Nanobody design review: an HD/PDEase domain-containing protein

Target, an HD/PDEase domain-containing protein (possibly a single domain) from a marine sediment metagenome: MIQVDRARALAQIAHAGQKYGKEDYFEAHVSEVARRVEKATKHVYGSDHVIVAYLHDIVEDTAVTLDHLVDFGFGPEIVKSVDALTRRTGEEYFDYIERVKADDRFAPFVKYCDLEANINRNTKPSLIERNKKALDILHHAMTW

Starting nanobody: EVQLVESGGGLVQAGGSLRLSCVASGIEVSGYVLAWYRQPPGNERDWVATIKVRAIYYADSVKGRFTVSRDNAKNTLYLQMNSLEPEDTATYYCWDKANDIWGQGTLVTVSS

The two are predicted to dock like this:
């Protein structure tokens, strides 16, 4: 609970000024992904999925680094999953999705919820198609 | 609908300077993660620079020579290219990460 509040506060500050259409990126996207993850993991897992959900775009989109997350006191498994969720410069999209899929902790599920949230708002057909293909790849990986 | 239109490319001698523009519509450049990429003739597309929320990152090959900036009033992303080398010859593209939208590109040719 306290670590979730820390992750939420950090993400809110780091994403300040970022947009998602006309809306605030933190409120419209980051918080929505965290809500989806919380709904799906509540009563099944601890809060680490929700922590990762709040942090999932922080390295990719802001000045926050993985070392900053370590310094903030986030555990190594959280930092590892955030790293997996961070697309590298020049990385082909489906190579990135395969790397997310390979994370054995939090990243595949968080990315699944991220893709659902994006598809719910996407209007570009090719982006919707890309994201649905990514969902299918991750769905197979998440059958336990 | 999001569109990105690059301009400002042309022929320039080595050591020269050029400023590229990427005019955006459908997004506010101040609130989006945007990037410059380039594709040298006959080669794969290479990353040049990314402007994030409150941070800018450059490829090692252009660091110190190229500068990214935004003009929010004109909704435009700029790439100022100084000390150009023949190896900088490429078609330059801007990219909107969130929407996966590319511009059409603008050709830069650096002659010896």
């Amino acid at each position: 609970m306290i670590q979730v509040d820390r992750a939420r506060a950090l993400a809110q500050i780091a994403h300040a000024g970022q947009k998602y259409g006309k809306e605030d990126y933190f409120e419209a996207h980051v918080s929505e992904v965290a809500r989806r993850v919380e709904k799906a993991t509540k009563h099944v897992y601890g809060s680490d999925h929700v922590i990762v959900a709040y942090l999932h775009d922080i390295v990719e989109d802001t000045a926050v680094t993985l070392d900053h997350l370590v310094d903030f006191g986030f555990g190594p498994e959280i930092v590892k999953s955030v790293d997996a969720l961070t697309r590298r410069t020049g990385e082909e999209y489906f190579d990135y999705i395969e790397r997310v899929k390979a994370d054995d902790r939090f990243a595949p599920f968080v990315k699944y919820c991220d893709l659902e949230a994006n598809i719910n708002r996407n209007t570009k057909p090719s982006l919707i198609e890309r994201n649905k293909k990514a969902l299918d790849i991750l769905h197979h990986a998440m059958t336990w | 609908e999001v569109q990105l239109v690059e301009s400002g490319g042309g022929l320039v001698q080595a050591g020269g300077s050029l400023r590229l523009s990427c005019v955006a519509s459908g997004i506010e450049v101040s609130g989006y993660v945007l990037a410059w990429y380039r594709q040298p003739p006959g080669n794969e597309r290479d990353w040049v620079a990314t402007i994030k929320v409150r941070a800018i990152y450059y490829a090692d090959s252009v660091k110190g020579r190229f500068t990214v900036s935004r003009d929010n009033a004109k909704n435009t992303l700029y790439l100022q290219m100084n000390s150009l080398e023949p190896e900088d010859t490429a078609t330059y593209y801007c990219w909107d990460k969130a929407n996966d939208i590319w511009g059409q590109g603008t050709l830069v040719t650096v002659s010896s």

The site centred on target Glu60 and Asp61, which formed salt bridges with binder Lys97. The binder's CDR1 lay against the target loop around Lys19, CDR2 bonded to target backbone near Ile13 and Asp61, and CDR3 reached target Lys124 and Arg130. Numbering is sequential along each chain and follows no antibody scheme.

All structures and binding effects here were computed, and none was measured. Each round altered the best design so far, called the template.

1. With aspartate in place of binder Asn99, predicted binding was better than that of the starting design. Both side chains at this CDR3 position only grazed target Lys124 and Leu127, so the contacts did not explain the gain. The variant became the template.

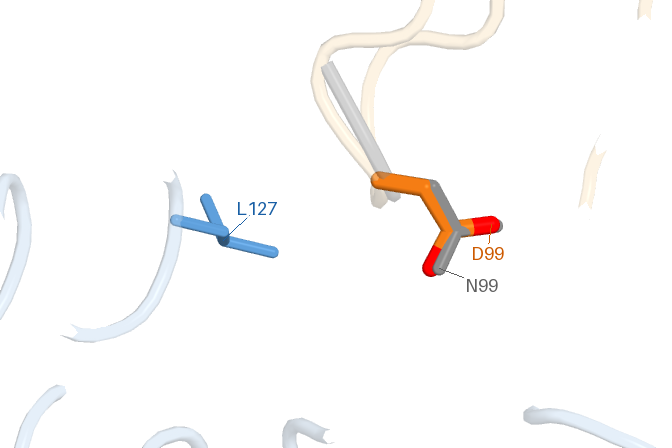
Aspartate in place of Asn99 near target Leu127, with the old side chain gray, the new one orange and the target blue. Dashes in these pictures mark polar contacts in a single prediction; the description keeps to bonds found in a majority of the models.

2. This round put aspartate in place of Ser30 and tryptophan in place of Tyr32, and predicted affinity worsened sharply. In CDR1, Ser30 had merely brushed target Gly17, whereas Tyr32 had rested against target Lys19 and hydrogen-bonded to the backbone of target Gly21. The variant could not be placed reliably, and neither replacement could be blamed alone. Both were dropped.

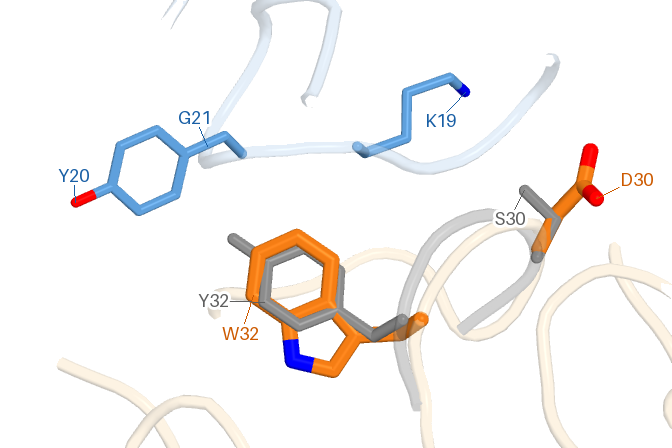
Tryptophan in place of Tyr32 and aspartate in place of Ser30, with target Lys19, Tyr20 and Gly21.

3. For the variant with lysine in place of Ala98, modelled affinity rose. This CDR3 alanine had scarcely reached target Leu127. Lysine lay against target Tyr20 and Tyr25 and hydrogen-bonded to target Tyr25 and Asn118. Its long hydrocarbon stem probably helped by covering aromatic surface beyond alanine's reach. Lys98 joined the template.

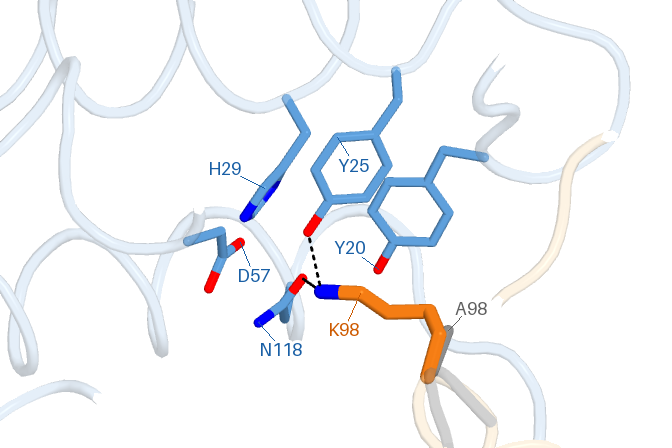
Lysine in place of Ala98, with target Tyr20, Tyr25 and Asn118.

4. Modelling isoleucine in place of Gly31 and valine in place of Ile101 gave severely impaired binding. Gly31 had shared a backbone hydrogen bond with target Lys19, and Ile101 in CDR3 had leaned on target Lys124. A branched residue might have strained CDR1, or the shorter valine might have lost packing, but no dependable pose emerged to settle it. The template stood.

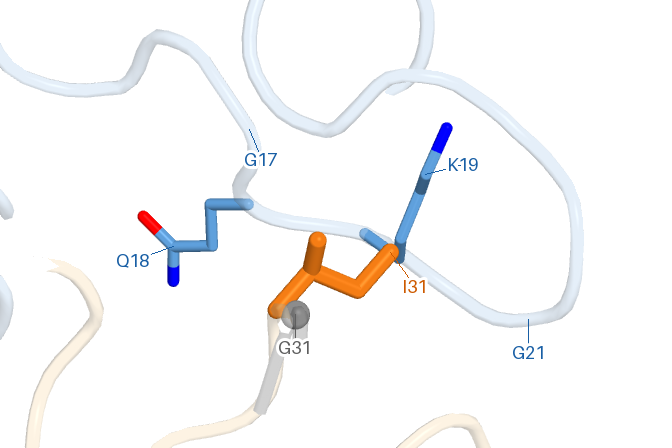
Isoleucine in place of Gly31, laid onto the template's pose beside target Gly17, Gln18, Lys19 and Gly21.

5. With proline in place of Gly31, predicted binding was far worse than the template's. Again the binder's position was uncertain. Proline lacks an amide hydrogen and restricts the backbone, so it plausibly disturbed the loop shape that let glycine bond to target Lys19. Gly31 stayed.

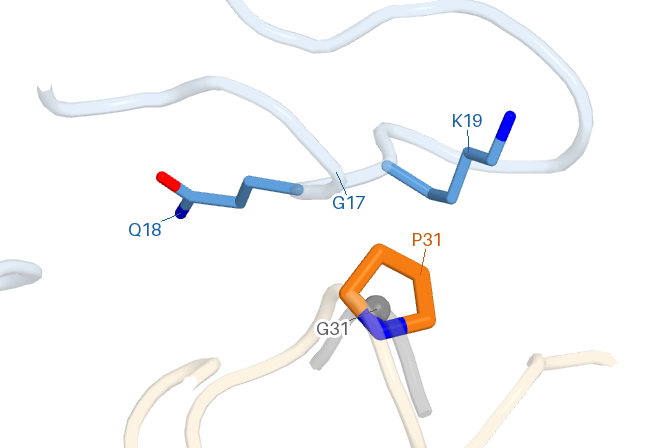
Proline in place of Gly31, laid onto the template's pose beside target Gly17, Gln18 and Lys19.

6. This round put glutamate in place of Tyr32, and computed affinity worsened greatly. An acid might have seemed a natural partner for target Lys19, but the variant found no trustworthy pose. The tyrosine's broad ring against that lysine and its bond to target Gly21 apparently mattered more than opposite charge. Tyr32 was retained.

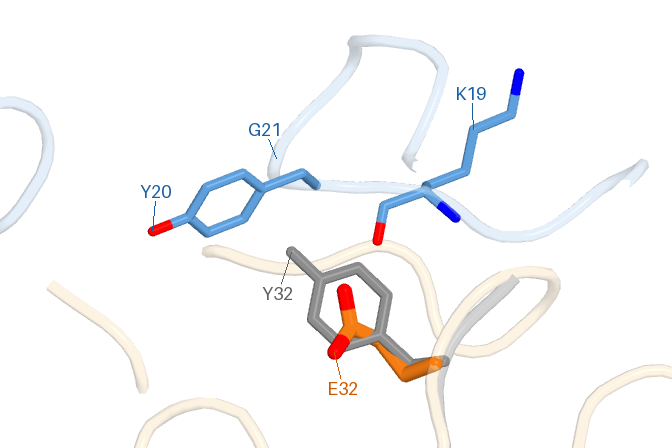
Glutamate in place of Tyr32, with target Lys19, Tyr20 and Gly21.

7. For the variant with tyrosine in place of Lys98, predicted affinity fell. The new ring still touched and hydrogen-bonded to target Tyr25, but the contacts with target Tyr20 and Asn118 disappeared. A rigid aromatic side chain seemed to fit this spot less well than a flexible one. The template kept lysine.

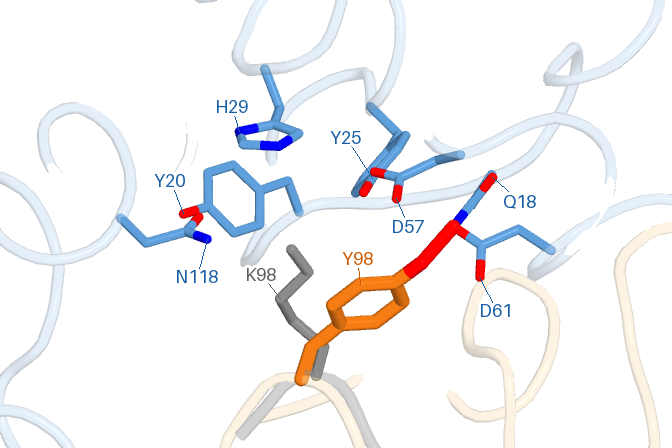
Tyrosine in place of Lys98, with target residues including Tyr20, Tyr25 and Asn118.

8. Modelling glutamate in place of binder Tyr57 and asparagine in place of Asp99 gave greatly improved binding. Tyr57 in CDR2 had skimmed target Thr62 and Ala63, while glutamate made no lasting contact. The restored Asn99 still only grazed target Lys124 and Leu127. Elsewhere, binder Val53 gained a backbone hydrogen bond with target Ala63, and binder Lys52 lost its bond to the backbone of target Glu60. CDR2 may have settled more favorably, though the round did not separate the two replacements. Both entered the template, undoing round 1.

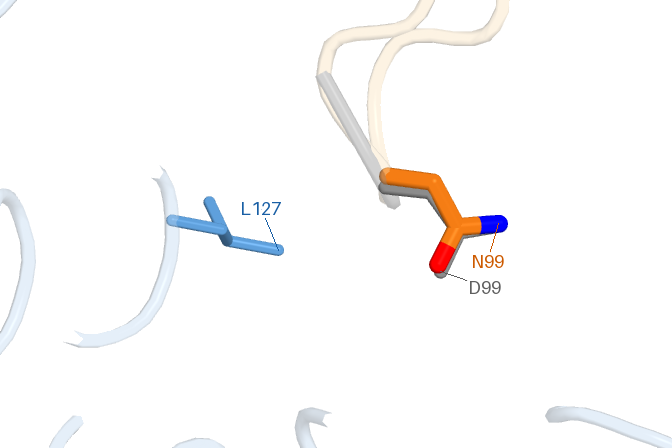
Asparagine in place of Asp99, with target Leu127.

9. With aspartate in place of Tyr32 and methionine in place of Lys98, expected binding was worse than the template's. Aspartate gave up the tyrosine's hold on target Lys19 and Gly21. Methionine preserved the packing against target Tyr20 and Tyr25 but not lysine's hydrogen bonds. Either loss could have contributed, and neither replacement was kept.

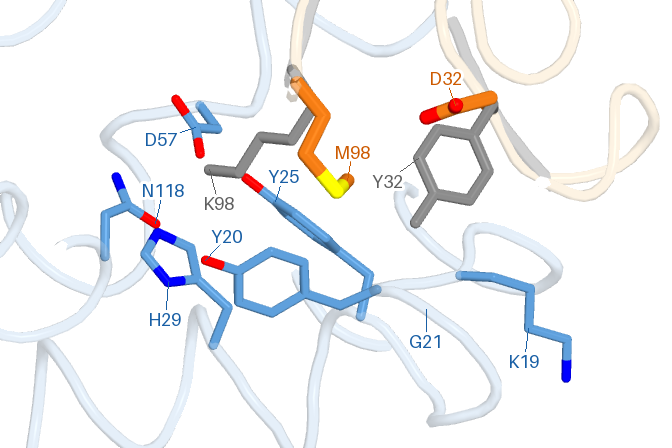
Methionine in place of Lys98 and aspartate in place of Tyr32, with target Lys19, Tyr20, Gly21 and Tyr25.

10. This round put threonine in place of Val33 and serine in place of Arg54, and predicted affinity worsened. Threonine in CDR1 kept little of valine's contact with target Asp61. Arg54 in CDR2 had bonded to the backbone of target Ile13, Ala14 and Ala16, at a helix end where exposed carbonyls suit arginine. Serine bonded to the backbone of target Ala63 instead. Binder Val53 lost its contacts with target Asp61, Thr62 and Ala63, although binder Lys52 regained its bond to target Glu60. The pair was discarded, their separate effects unknown.

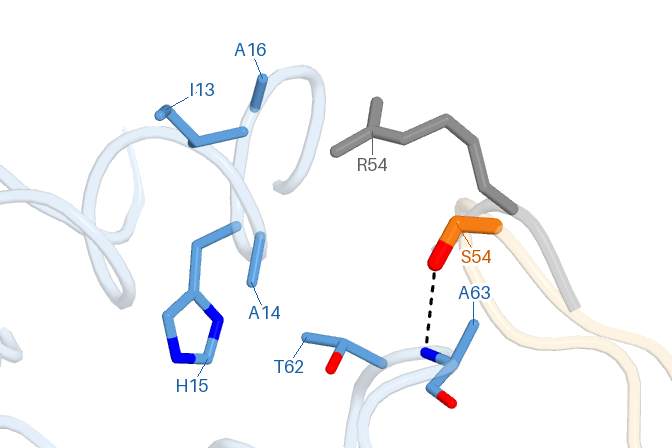
Serine in place of Arg54, with target Ile13, Ala14, Ala16 and Ala63.

11. For the variant with serine in place of Val53 and glutamine in place of Ala55, modelled affinity fell steeply. Val53 had nestled against target Gln18 and Thr62 and paired its backbone with target Asp61 and Ala63. Serine retained only a faint touch on target Gln18, while glutamine, like alanine, rested on target Ala63. Binder Arg54 lost its bonds to target Ile13 and Ala14, and binder Lys52 traded packing on target Glu60 for a bond to its backbone. CDR2 appeared to have loosened, and the template was unchanged.

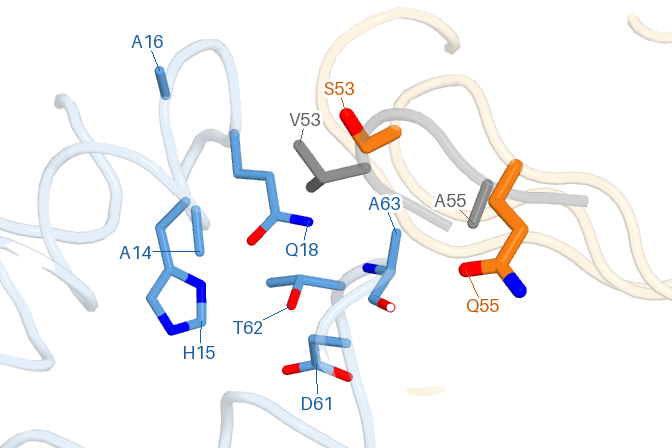
Serine in place of Val53 and glutamine in place of Ala55, with target Gln18, Asp61, Thr62 and Ala63.

12. Modelling serine in place of Val53 on its own gave impaired binding. Serine kept valine's contacts and added a hydrogen bond to the backbone of target Ala14, yet binder Arg54 lost its bonds to target Ile13, Ala14 and Ala16. The hydroxyl may have competed with arginine for that backbone. The setback was milder than in round 11, suggesting that glutamine had added to the damage there. Val53 remained.

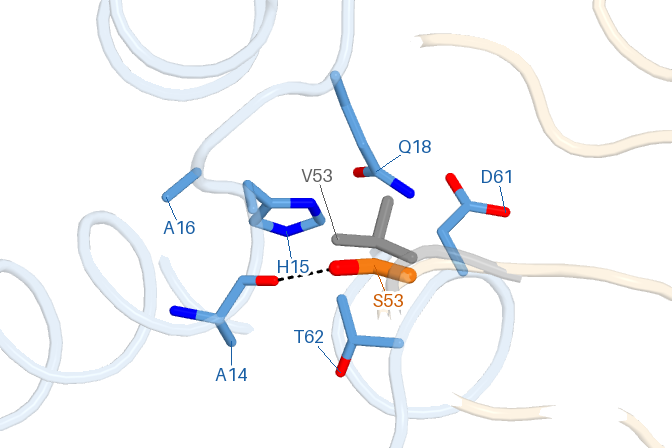
Serine in place of Val53, with target Ala14, Ala16, Gln18, Asp61 and Thr62.

13. With histidine in place of Tyr32 and proline in place of Lys98, predicted binding was far worse than the template's. Histidine still lay against target Lys19 but made no bond to target Gly21. Proline touched target Tyr20 but lost target Tyr25 and Asn118, and may also have constrained CDR3. The cost could not be divided between them, and both were dropped.

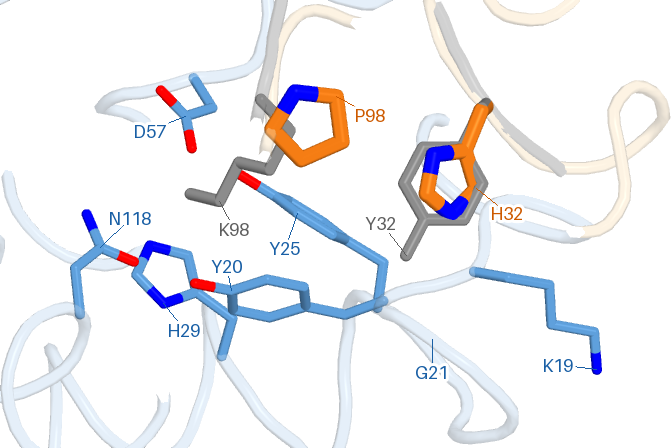
Proline in place of Lys98 and histidine in place of Tyr32, with target Lys19, Tyr20, Gly21, Tyr25 and Asn118.

14. This round put proline in place of Gly31 on the newer template, and computed affinity worsened sharply. Proline pressed against target Gly17, and the backbone bond to target Lys19 was gone. Binder Tyr32 lost its bond to target Gly21, and binder Lys97 its salt bridge to target Asp61. Binder Lys98 left target Tyr20 for salt bridges with target Asp57 and Asp61, which evidently did not compensate. Glycine stayed.

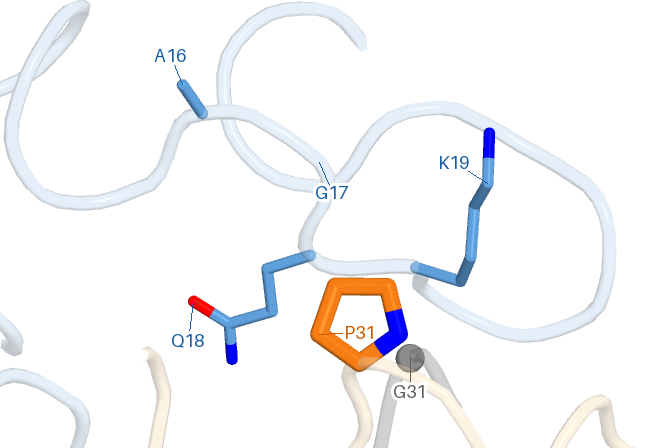
Proline in place of Gly31, with target Ala16, Gly17, Gln18 and Lys19.

15. For the variant with leucine in place of Lys98, predicted affinity stayed about level. Leucine held onto target Tyr20 but not target Tyr25 or Asn118, while Tyr37 in the binder's framework regained a hydrogen bond to the backbone of target Gly90. Aliphatic contact with target Tyr20 may thus have mattered more than lysine's charge, although the framework bond could have offset a loss. The template kept Lys98.

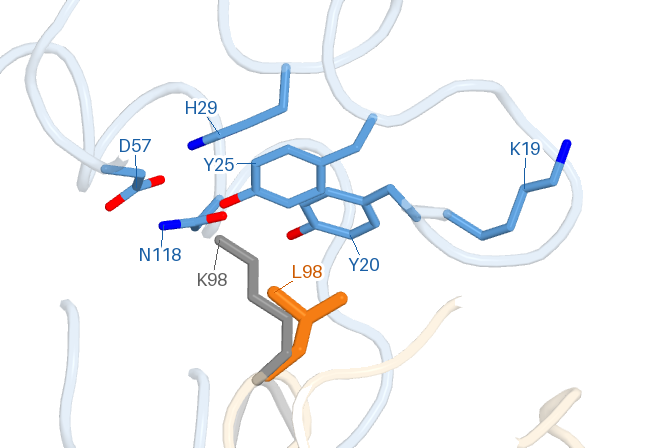
Leucine in place of Lys98, with target Tyr20, Tyr25 and Asn118.

The best design came from round 8. It carried glutamate in place of Tyr57 and lysine in place of Ala98, and was predicted to bind far better than the start, with a confidently modelled interface.

Final nanobody: EVQLVESGGGLVQAGGSLRLSCVASGIEVSGYVLAWYRQPPGNERDWVATIKVRAIEYADSVKGRFTVSRDNAKNTLYLQMNSLEPEDTATYYCWDKKNDIWGQGTLVTVSS

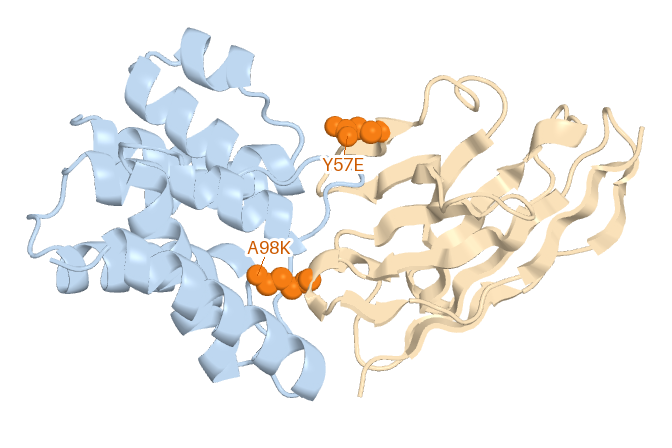
The whole final complex, with the target pale blue, the binder pale orange and the changed side chains, Glu57 and Lys98, as orange spheres.

In CDR1, the predictions favored Gly31 for its backbone bond to target Lys19, and Tyr32 for a ring that could also bond to target Gly21. In CDR2, they favored a small nonpolar Val53 paired with target Asp61 and Ala63, beside a long hydrogen-bond donor, Arg54, at the target's helix end. Binder Glu57 and Asn99 did well together, though neither made firm contact. In CDR3, they favored lysine or leucine at position 98, reaching target Tyr20.

Binder Val33 and Ala55, changed only in pairs, supplied compact packing on target Asp61 and Ala63. Other contacts persisted untested: binder Lys52 and Lys97 at target Glu60 and Asp61, binder Asp100 and Ile101 at target Arg130 and Lys124, and binder Trp47 on target Thr89. The predictions disfavored proline at binder position 31, an acid at 32, serine at 53 and tyrosine at 98. New polar contacts did not rescue variants that gave up the bonds from Gly31 or Arg54 to the target's backbone.